Designing a minibinder against a Lachnospiraceae acyl carrier-related protein

Our target is the peptide maturation system acyl carrier-related protein from Lachnospiraceae.

Target sequence: MEDNRTSIKKRLDDIFIEKMGYLVNRLTNDQRSKSLLSDSAGMQARDLLKLYMELENEFHIDFNPLVLDGNFDKYDCLLGYIVRKTGEKNVN

Starting binder sequence: MTLKERLKKIAKDTTKKAFKKNKKELKKIIEVLGLVLGDEDKKKMYSAMEKAEKESPKARELFIIWLIIAVKQAEANGKDVAAAAAKVFN

In silico complex, binder last:
Amino acid sequence: MEDNRTSIKKRLDDIFIEKMGYLVNRLTNDQRSKSLLSDSAGMQARDLLKLYMELENEFHIDFNPLVLDGNFDKYDCLLGYIVRKTGEKNVN
Amino acid sequence: MTLKERLKKIAKDTTKKAFKKNKKELKKIIEVLGLVLGDEDKKKMYSAMEKAEKESPKARELFIIWLIIAVKQAEANGKDVAAAAAKVFN
Repeated sequence: MEDNRTSIKKRLDDIFIEKMGYLVNRLTNDQRSKSLLSDSAGMQARDLLKLYMELENEFHIDFNPLVLDGNFDKYDCLLGYIVRKTGEKNVN
Repeated sequence: MTLKERLKKIAKDTTKKAFKKNKKELKKIIEVLGLVLGDEDKKKMYSAMEKAEKESPKARELFIIWLIIAVKQAEANGKDVAAAAAKVFN
């Protein structure tokens, strides 16, 4: 049986690649812990907003609280947030 | 007060009435973002502000969220957002 985090990671990466045209599979471990908004990572603010809208459609969760919290622009933070929020739904 | 703190405060009430009251401050924030991100982004932000005002509380919230993300983008790329804000908010 596939780990829930692994399944969510595949779905997240597919959205990055297929919906955003962003080759997230080429990110190093170091890059996954750094800002996607940096020039080297190459996402602009409007791209990240579009990504959140696509993720809302896929996972049915609201990303505004994540942005307001302030630690929202890193791949690892996105994955962790999605895992946490979908786990909250499944518990009920 | 930082730009992020200003935007978070504005985000607490995105009714049309509250948004209209906050437009003067939002315009200043957009001017700051123009200084650190460039004129093309500034022009798009002004246009988006006018559209969001008319549309819905959700649209106004998303606009404010976009501005928060834009502040983070400028910071992630080493821009001195605080210095730019000082020029606009004297």

Every structure and effect we discuss is a computed prediction, not a measurement.

We begin by changing Ile69 to Leu in the binder's fourth helix. The calculation favors it. Isoleucine reaches across the target's Leu37, Ala45, Leu48, Leu49, Tyr52, Val67 and Phe72, while leucine keeps only to Ala45, Leu48, Leu49 and Tyr52. Nearby, the binder's Leu62 picks up target Met53 and its Ile65 picks up target Leu49, although contacts with target Val67 fade. Leucine branches farther from the backbone, which may seat it better on this hydrophobic patch. This variant becomes the parent, the design we build on and compare against.

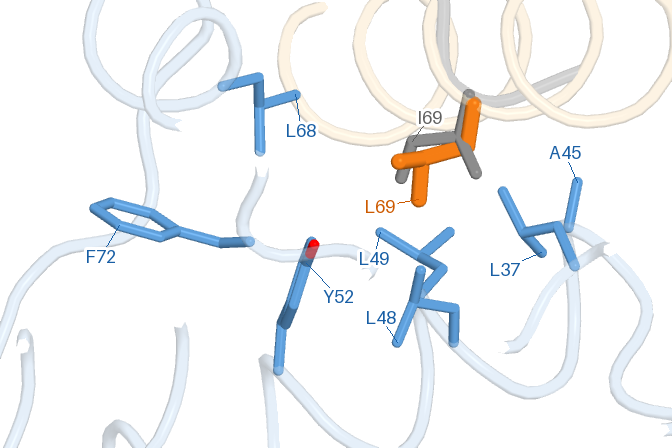
Binder Ile69 to Leu, with the old side chain in gray, the new one in orange, and target residues including Ala45, Leu48, Leu49 and Tyr52 in blue. These views use one predicted model apiece and draw its polar contacts as dashes; the text follows the consensus of the predictions, so the two can differ.

On the same helix, we change Trp66 to Tyr, and the result is strongly disfavored by the calculation. Both rings lie against the target's Ala45, Arg46 and Leu49, so the contacts alone do not explain the drop. The binder does shift on the target, perhaps because the smaller ring fits differently in these surroundings. We keep the parent.

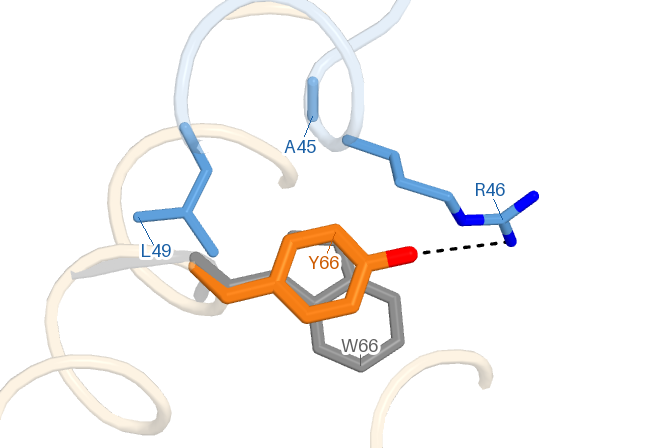
Binder Trp66 to Tyr, with target Ala45, Arg46 and Leu49.

Now take Ala11 to Val, Trp66 to Asp and Ala70 to Arg together. The calculation strongly disfavors the combination. In the parent, Ala11 rests on target Pro65, Trp66 covers Ala45, Arg46 and Leu49, and Ala70 grazes Ala45. The variant has no reliable placement on the target, so we have no new contacts to read. Putting charges against a largely nonpolar surface could be costly, but we cannot single out one change.

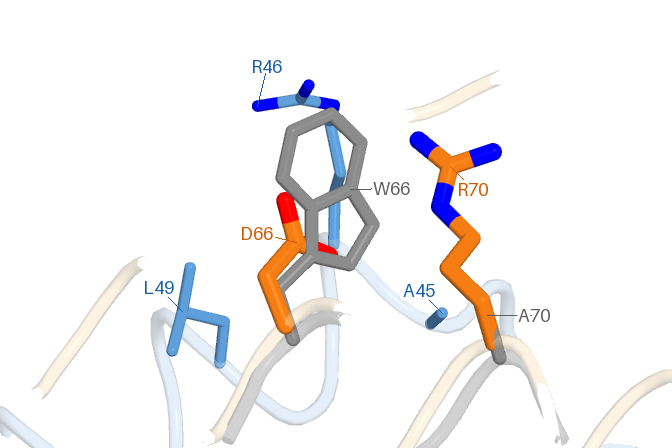
Binder Trp66 to Asp and Ala70 to Arg, with target Ala45, Arg46 and Leu49.

Another variant combines Glu61 to Ile, Leu62 to Ile and Leu69 to Val. It is heavily disfavored, and the predicted arrangement is again uncertain. The changes remove a charge near target Asp62, reshape the side chain on Met53 and shorten the one on the patch around Leu48 and Tyr52. All the new residues branch close to the backbone, which suits a helix less well, though their individual effects are unknown.

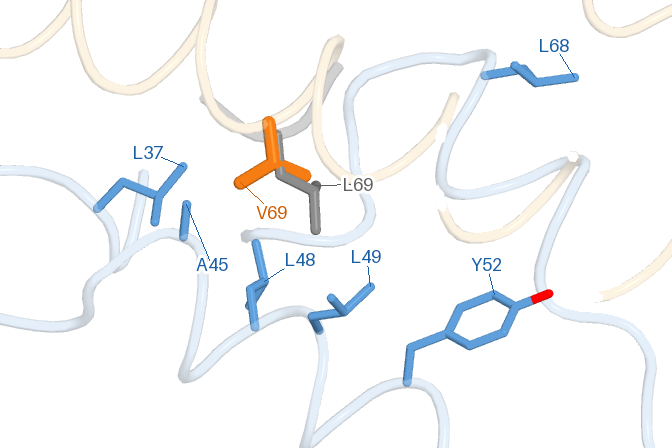
Binder Leu69 to Val, with target residues including Ala45, Leu48, Leu49 and Tyr52.

What about Leu62 to Phe by itself? The calculation has no real preference. Leucine touches target Met53, and the ring extends that to Leu49 and Glu56, while the binder's Lys58 gains a salt bridge to target Asp62. There is apparently room here, but covering more surface brings no predicted benefit, and the parent stays.

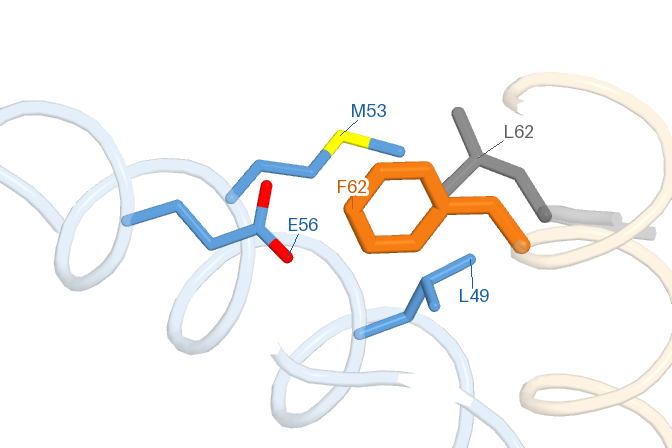
Binder Leu62 to Phe, with target Leu49, Met53 and Glu56.

Over in the binder's first helix, we change Ala11 to Met. This is disfavored by the calculation. Alanine sits against target Pro65, whereas methionine loses that contact and only brushes Asn64. Some contacts appear elsewhere, including one between binder Leu69 and target Phe72, but a short side chain seems to fit beside the proline better.

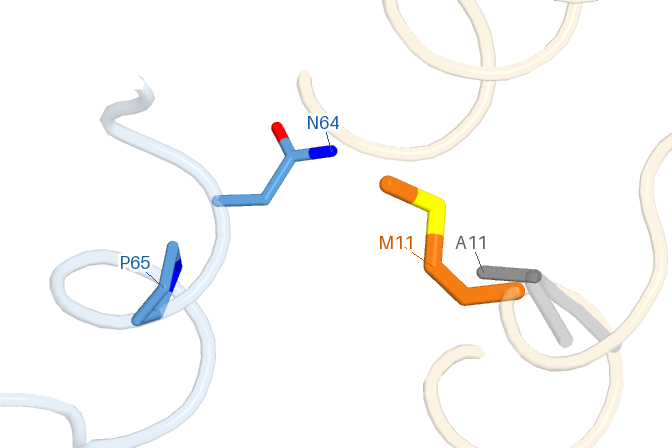
Binder Ala11 to Met, with target Asn64 and Pro65.

Back on the fourth helix, Ile68 to Arg is disfavored. Isoleucine rests on the target's Pro65 and Leu68. Arginine keeps both, and adds a hydrogen bond to the Pro65 backbone and a salt bridge to target Asp69. That looks attractive, so the contacts leave the outcome unexplained. Possibly the new bonds do not repay the cost of confining a flexible, charged side chain beside nonpolar ones.

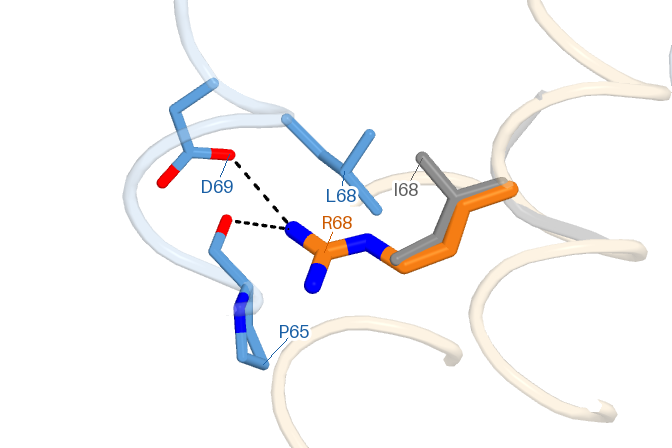
Binder Ile68 to Arg, with target Pro65, Leu68 and Asp69.

When we change Leu62 to Ala, the calculation is essentially indifferent. The contact with target Met53 disappears, and alanine only just reaches Leu49. Since growing and shrinking this side chain both make little difference, hydrophobic bulk here probably carries little of the interface. We stay with leucine in the parent.

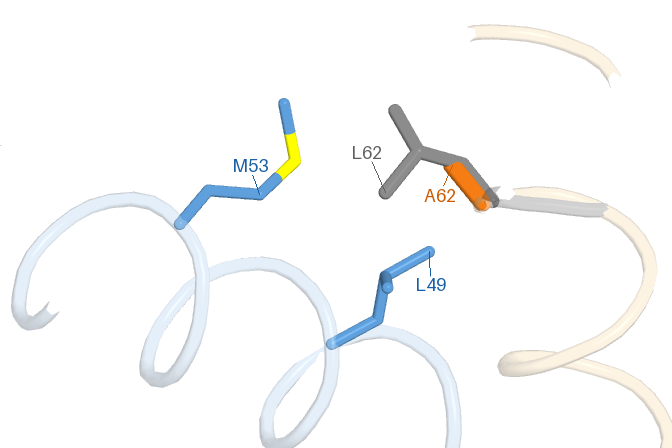
Binder Leu62 to Ala, with target Leu49 and Met53.

Next comes Ala70 to Pro, which the calculation strongly disfavors. Alanine makes only a glancing contact with target Ala45, yet with proline the binder no longer settles into a dependable position. Proline lacks the backbone hydrogen needed for helical hydrogen bonding, so it probably distorts the helix right beside Leu69.

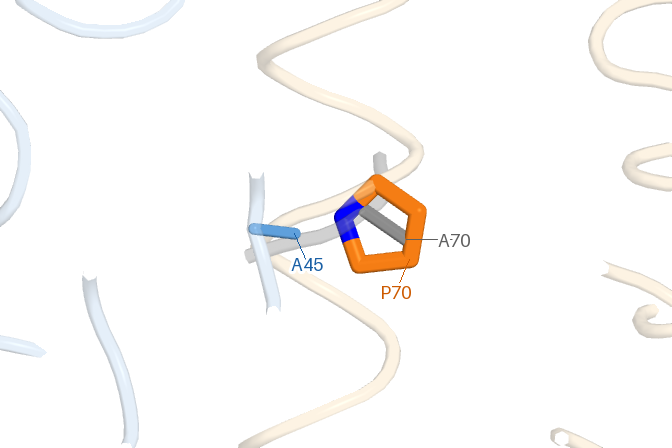
Binder Ala70 to Pro, with target Ala45.

We then combine Glu61 to Leu, Leu62 to Phe and Ile68 to Val. This variant is neither favored nor disfavored. Leu61 contacts target Asn64, and the like-charge pairing with Asp62 is gone. Phe62 again spans the target's Leu49, Met53 and Glu56, while Val68 keeps target Leu68 but lets go of Pro65. The changes may each matter little, or they may cancel. None is carried forward.

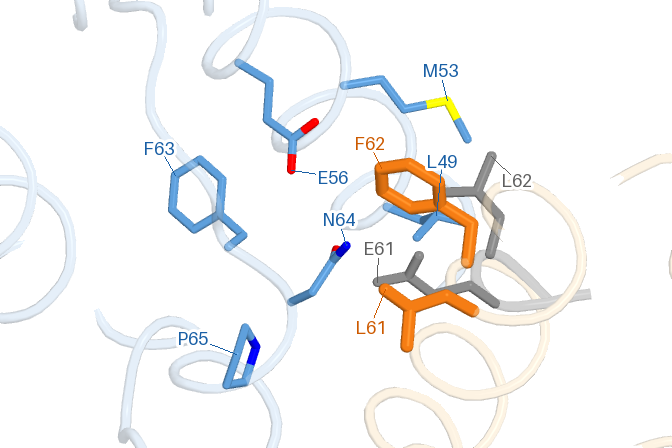
Binder Leu62 to Phe and Glu61 to Leu, with target residues including Leu49, Met53, Glu56 and Asn64.

Changing Ala70 to Tyr is sharply disfavored by the calculation. The ring makes fuller contact with target Ala45 than alanine does, but the binder's Leu62 comes away from target Met53. A plausible reading is that the helix passes close to the target here, and a large side chain wedges the surfaces apart.

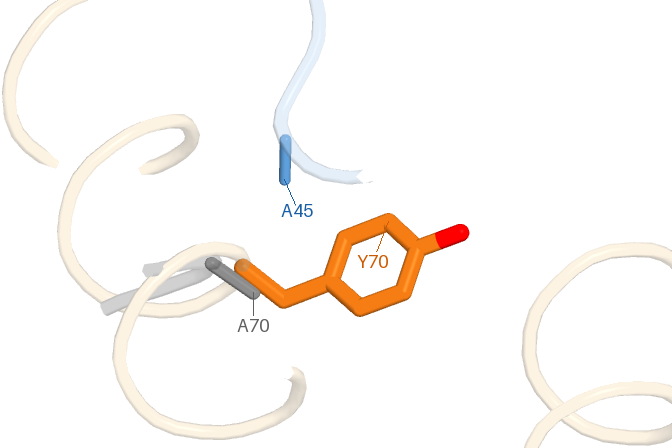
Binder Ala70 to Tyr, with target Ala45.

Now we change Leu69 to Ala, and the calculation comes down heavily against it. Alanine retains target Ala45 and touches Phe72, but loses Leu48, Leu49 and Tyr52. The binder's Ile65 and Ile68 regain target Val67, evidently without making up the difference. This single change is good evidence that position 69 anchors the modelled interface by filling that hydrophobic patch.

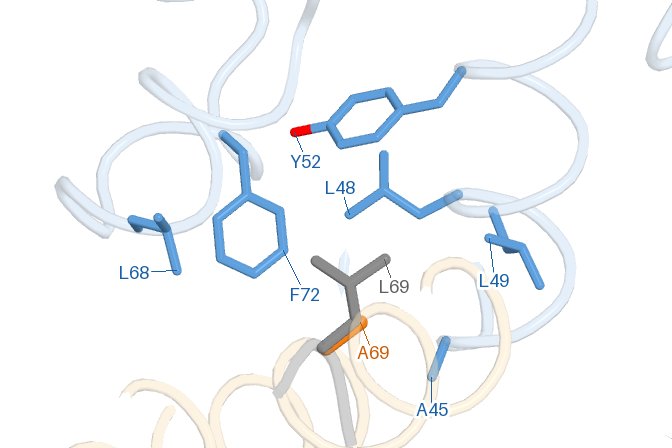
Binder Leu69 to Ala, with target residues including Ala45, Leu48, Leu49 and Tyr52.

A turn farther along the helix, we change Gln73 to His. The calculation disfavors this variant. Glutamine lies against the target's Leu37 and Gln44 and hydrogen-bonds to the backbone of Ala45. Histidine keeps only Leu37, and the binder's Asn77 also loses a hydrogen bond to target Asp39. The rigid ring probably cannot place a polar group where the flexible amide does.

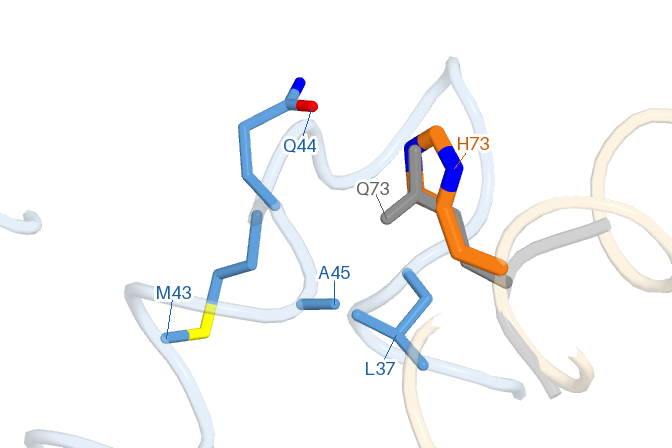
Binder Gln73 to His, with target Leu37, Met43, Gln44 and Ala45.

In a loop of the binder, Thr15 to Lys is strongly disfavored. Neither residue makes lasting contact with the target, and the only difference at the interface is that binder Glu61 no longer lies near target Asp62. The contacts offer no explanation, though an effect on the binder's own fold is possible.

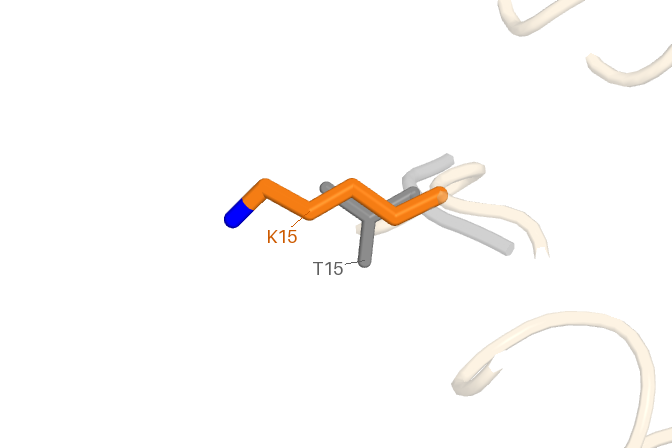
Binder Thr15 to Lys, with no target residue near enough to draw.

Consider Leu62 to Phe together with Lys72 to Tyr and Ala76 to Ile. This set is strongly disfavored by the calculation. Phe62 touches target Leu49 and Met53. Tyr72 gives up lysine's salt bridge to target Asp73 and only skims Ser35, Leu37 and Asp73, while Ile76 keeps target Leu37 but loses Ser38. The binder shifts, gaining a salt bridge from its Lys79 to target Asp39 but losing a hydrogen bond from its Asn77 to the same residue. Phe62 alone is neutral, so suspicion falls on the other changes, which we cannot separate.

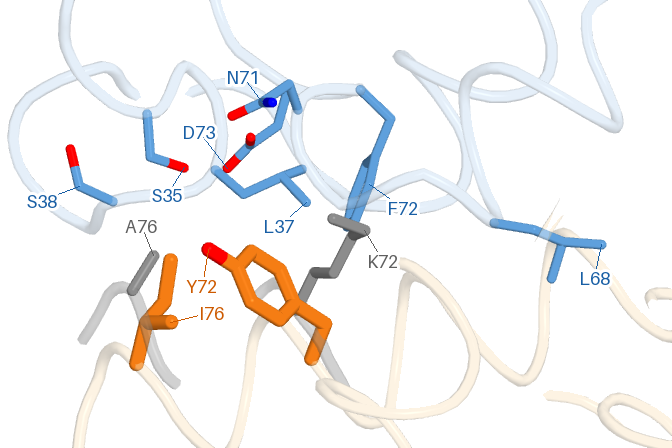
Binder Lys72 to Tyr and Ala76 to Ile, with target residues including Ser35, Leu37, Ser38 and Asp73.

Now take Leu62 to Arg, Trp66 to Tyr and Ala70 to Gly. The calculation favors this variant, and it becomes the parent. Arg62 keeps the contact with target Met53 and adds a salt bridge to Glu56. Tyr66 covers the target's Ala45, Arg46 and Leu49, as tryptophan does, and Gly70, like alanine, hardly meets Ala45. The binder's Ile64 also gains target Pro65. Remember that Tyr66 alone is strongly disfavored, so its effect depends on its company. The salt bridge may help, or glycine may make room for the ring to settle, but the credit belongs to the set.

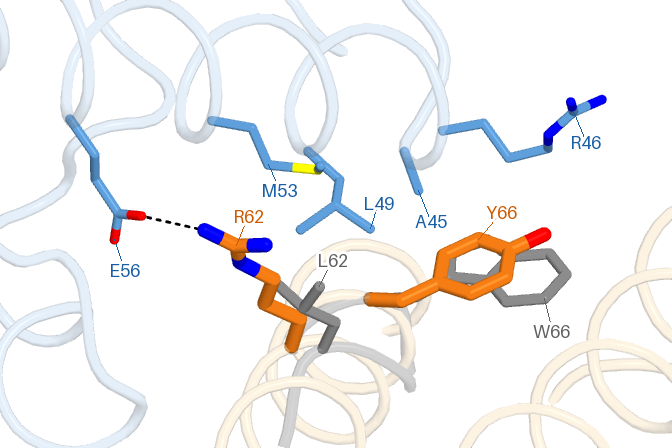
Binder Trp66 to Tyr and Leu62 to Arg, with target Ala45, Arg46, Leu49, Met53 and Glu56.

That is the best design of the run, carrying Arg62, Tyr66, Leu69 and Gly70. The calculation strongly favors it over the starting binder and predicts its interface with confidence.

Final binder sequence: MTLKERLKKIAKDTTKKAFKKNKKELKKIIEVLGLVLGDEDKKKMYSAMEKAEKESPKARERFIIYLILGVKQAEANGKDVAAAAAKVFN

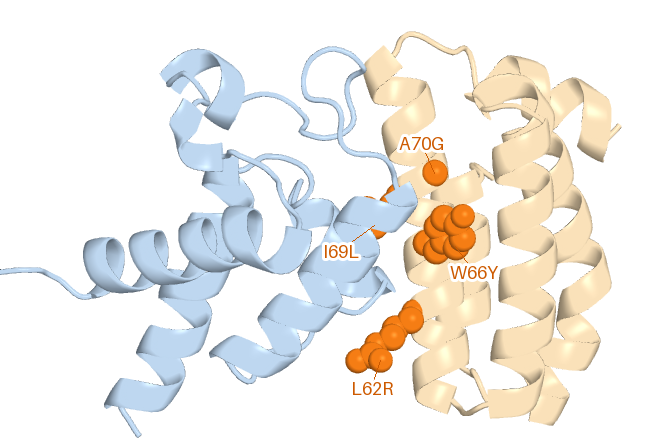
The final complex, with the target in pale blue, the binder in pale orange and the side chains that differ from the start as orange spheres.

So what does this target want? The predictions favor a helix laid across its hydrophobic surface, with leucine at binder position 69 on the target's Ala45, Leu48, Leu49 and Tyr52. Around that anchor, the binder has Ile65 on target Leu49 and Tyr52, a nonpolar residue at 68 on target Pro65 and Leu68, and an aromatic ring at 66 beside target Arg46. Tyrosine is favored at 66 only in the company of Arg62 and Gly70. Small residues are preferred at binder positions 11 and 70.

Toward the edges, the predictions favor keeping Gln73, with its hydrogen bond to the target's backbone. The best design also retains the binder's Lys72 against target Asp73, and its Ala76 and Asn77 against the target loop from Leu37 to Asp39, though none of these is tested alone. Binder position 62 tolerates a range of sizes, and arginine there can pair with target Glu56.

In the binder, the predictions argue against alanine at 69, proline or bulk at 70, methionine at 11, arginine at 68, histidine at 73 and lysine at 15. And they caution against judging a change by added contacts, since on this target a close fit appears to matter more.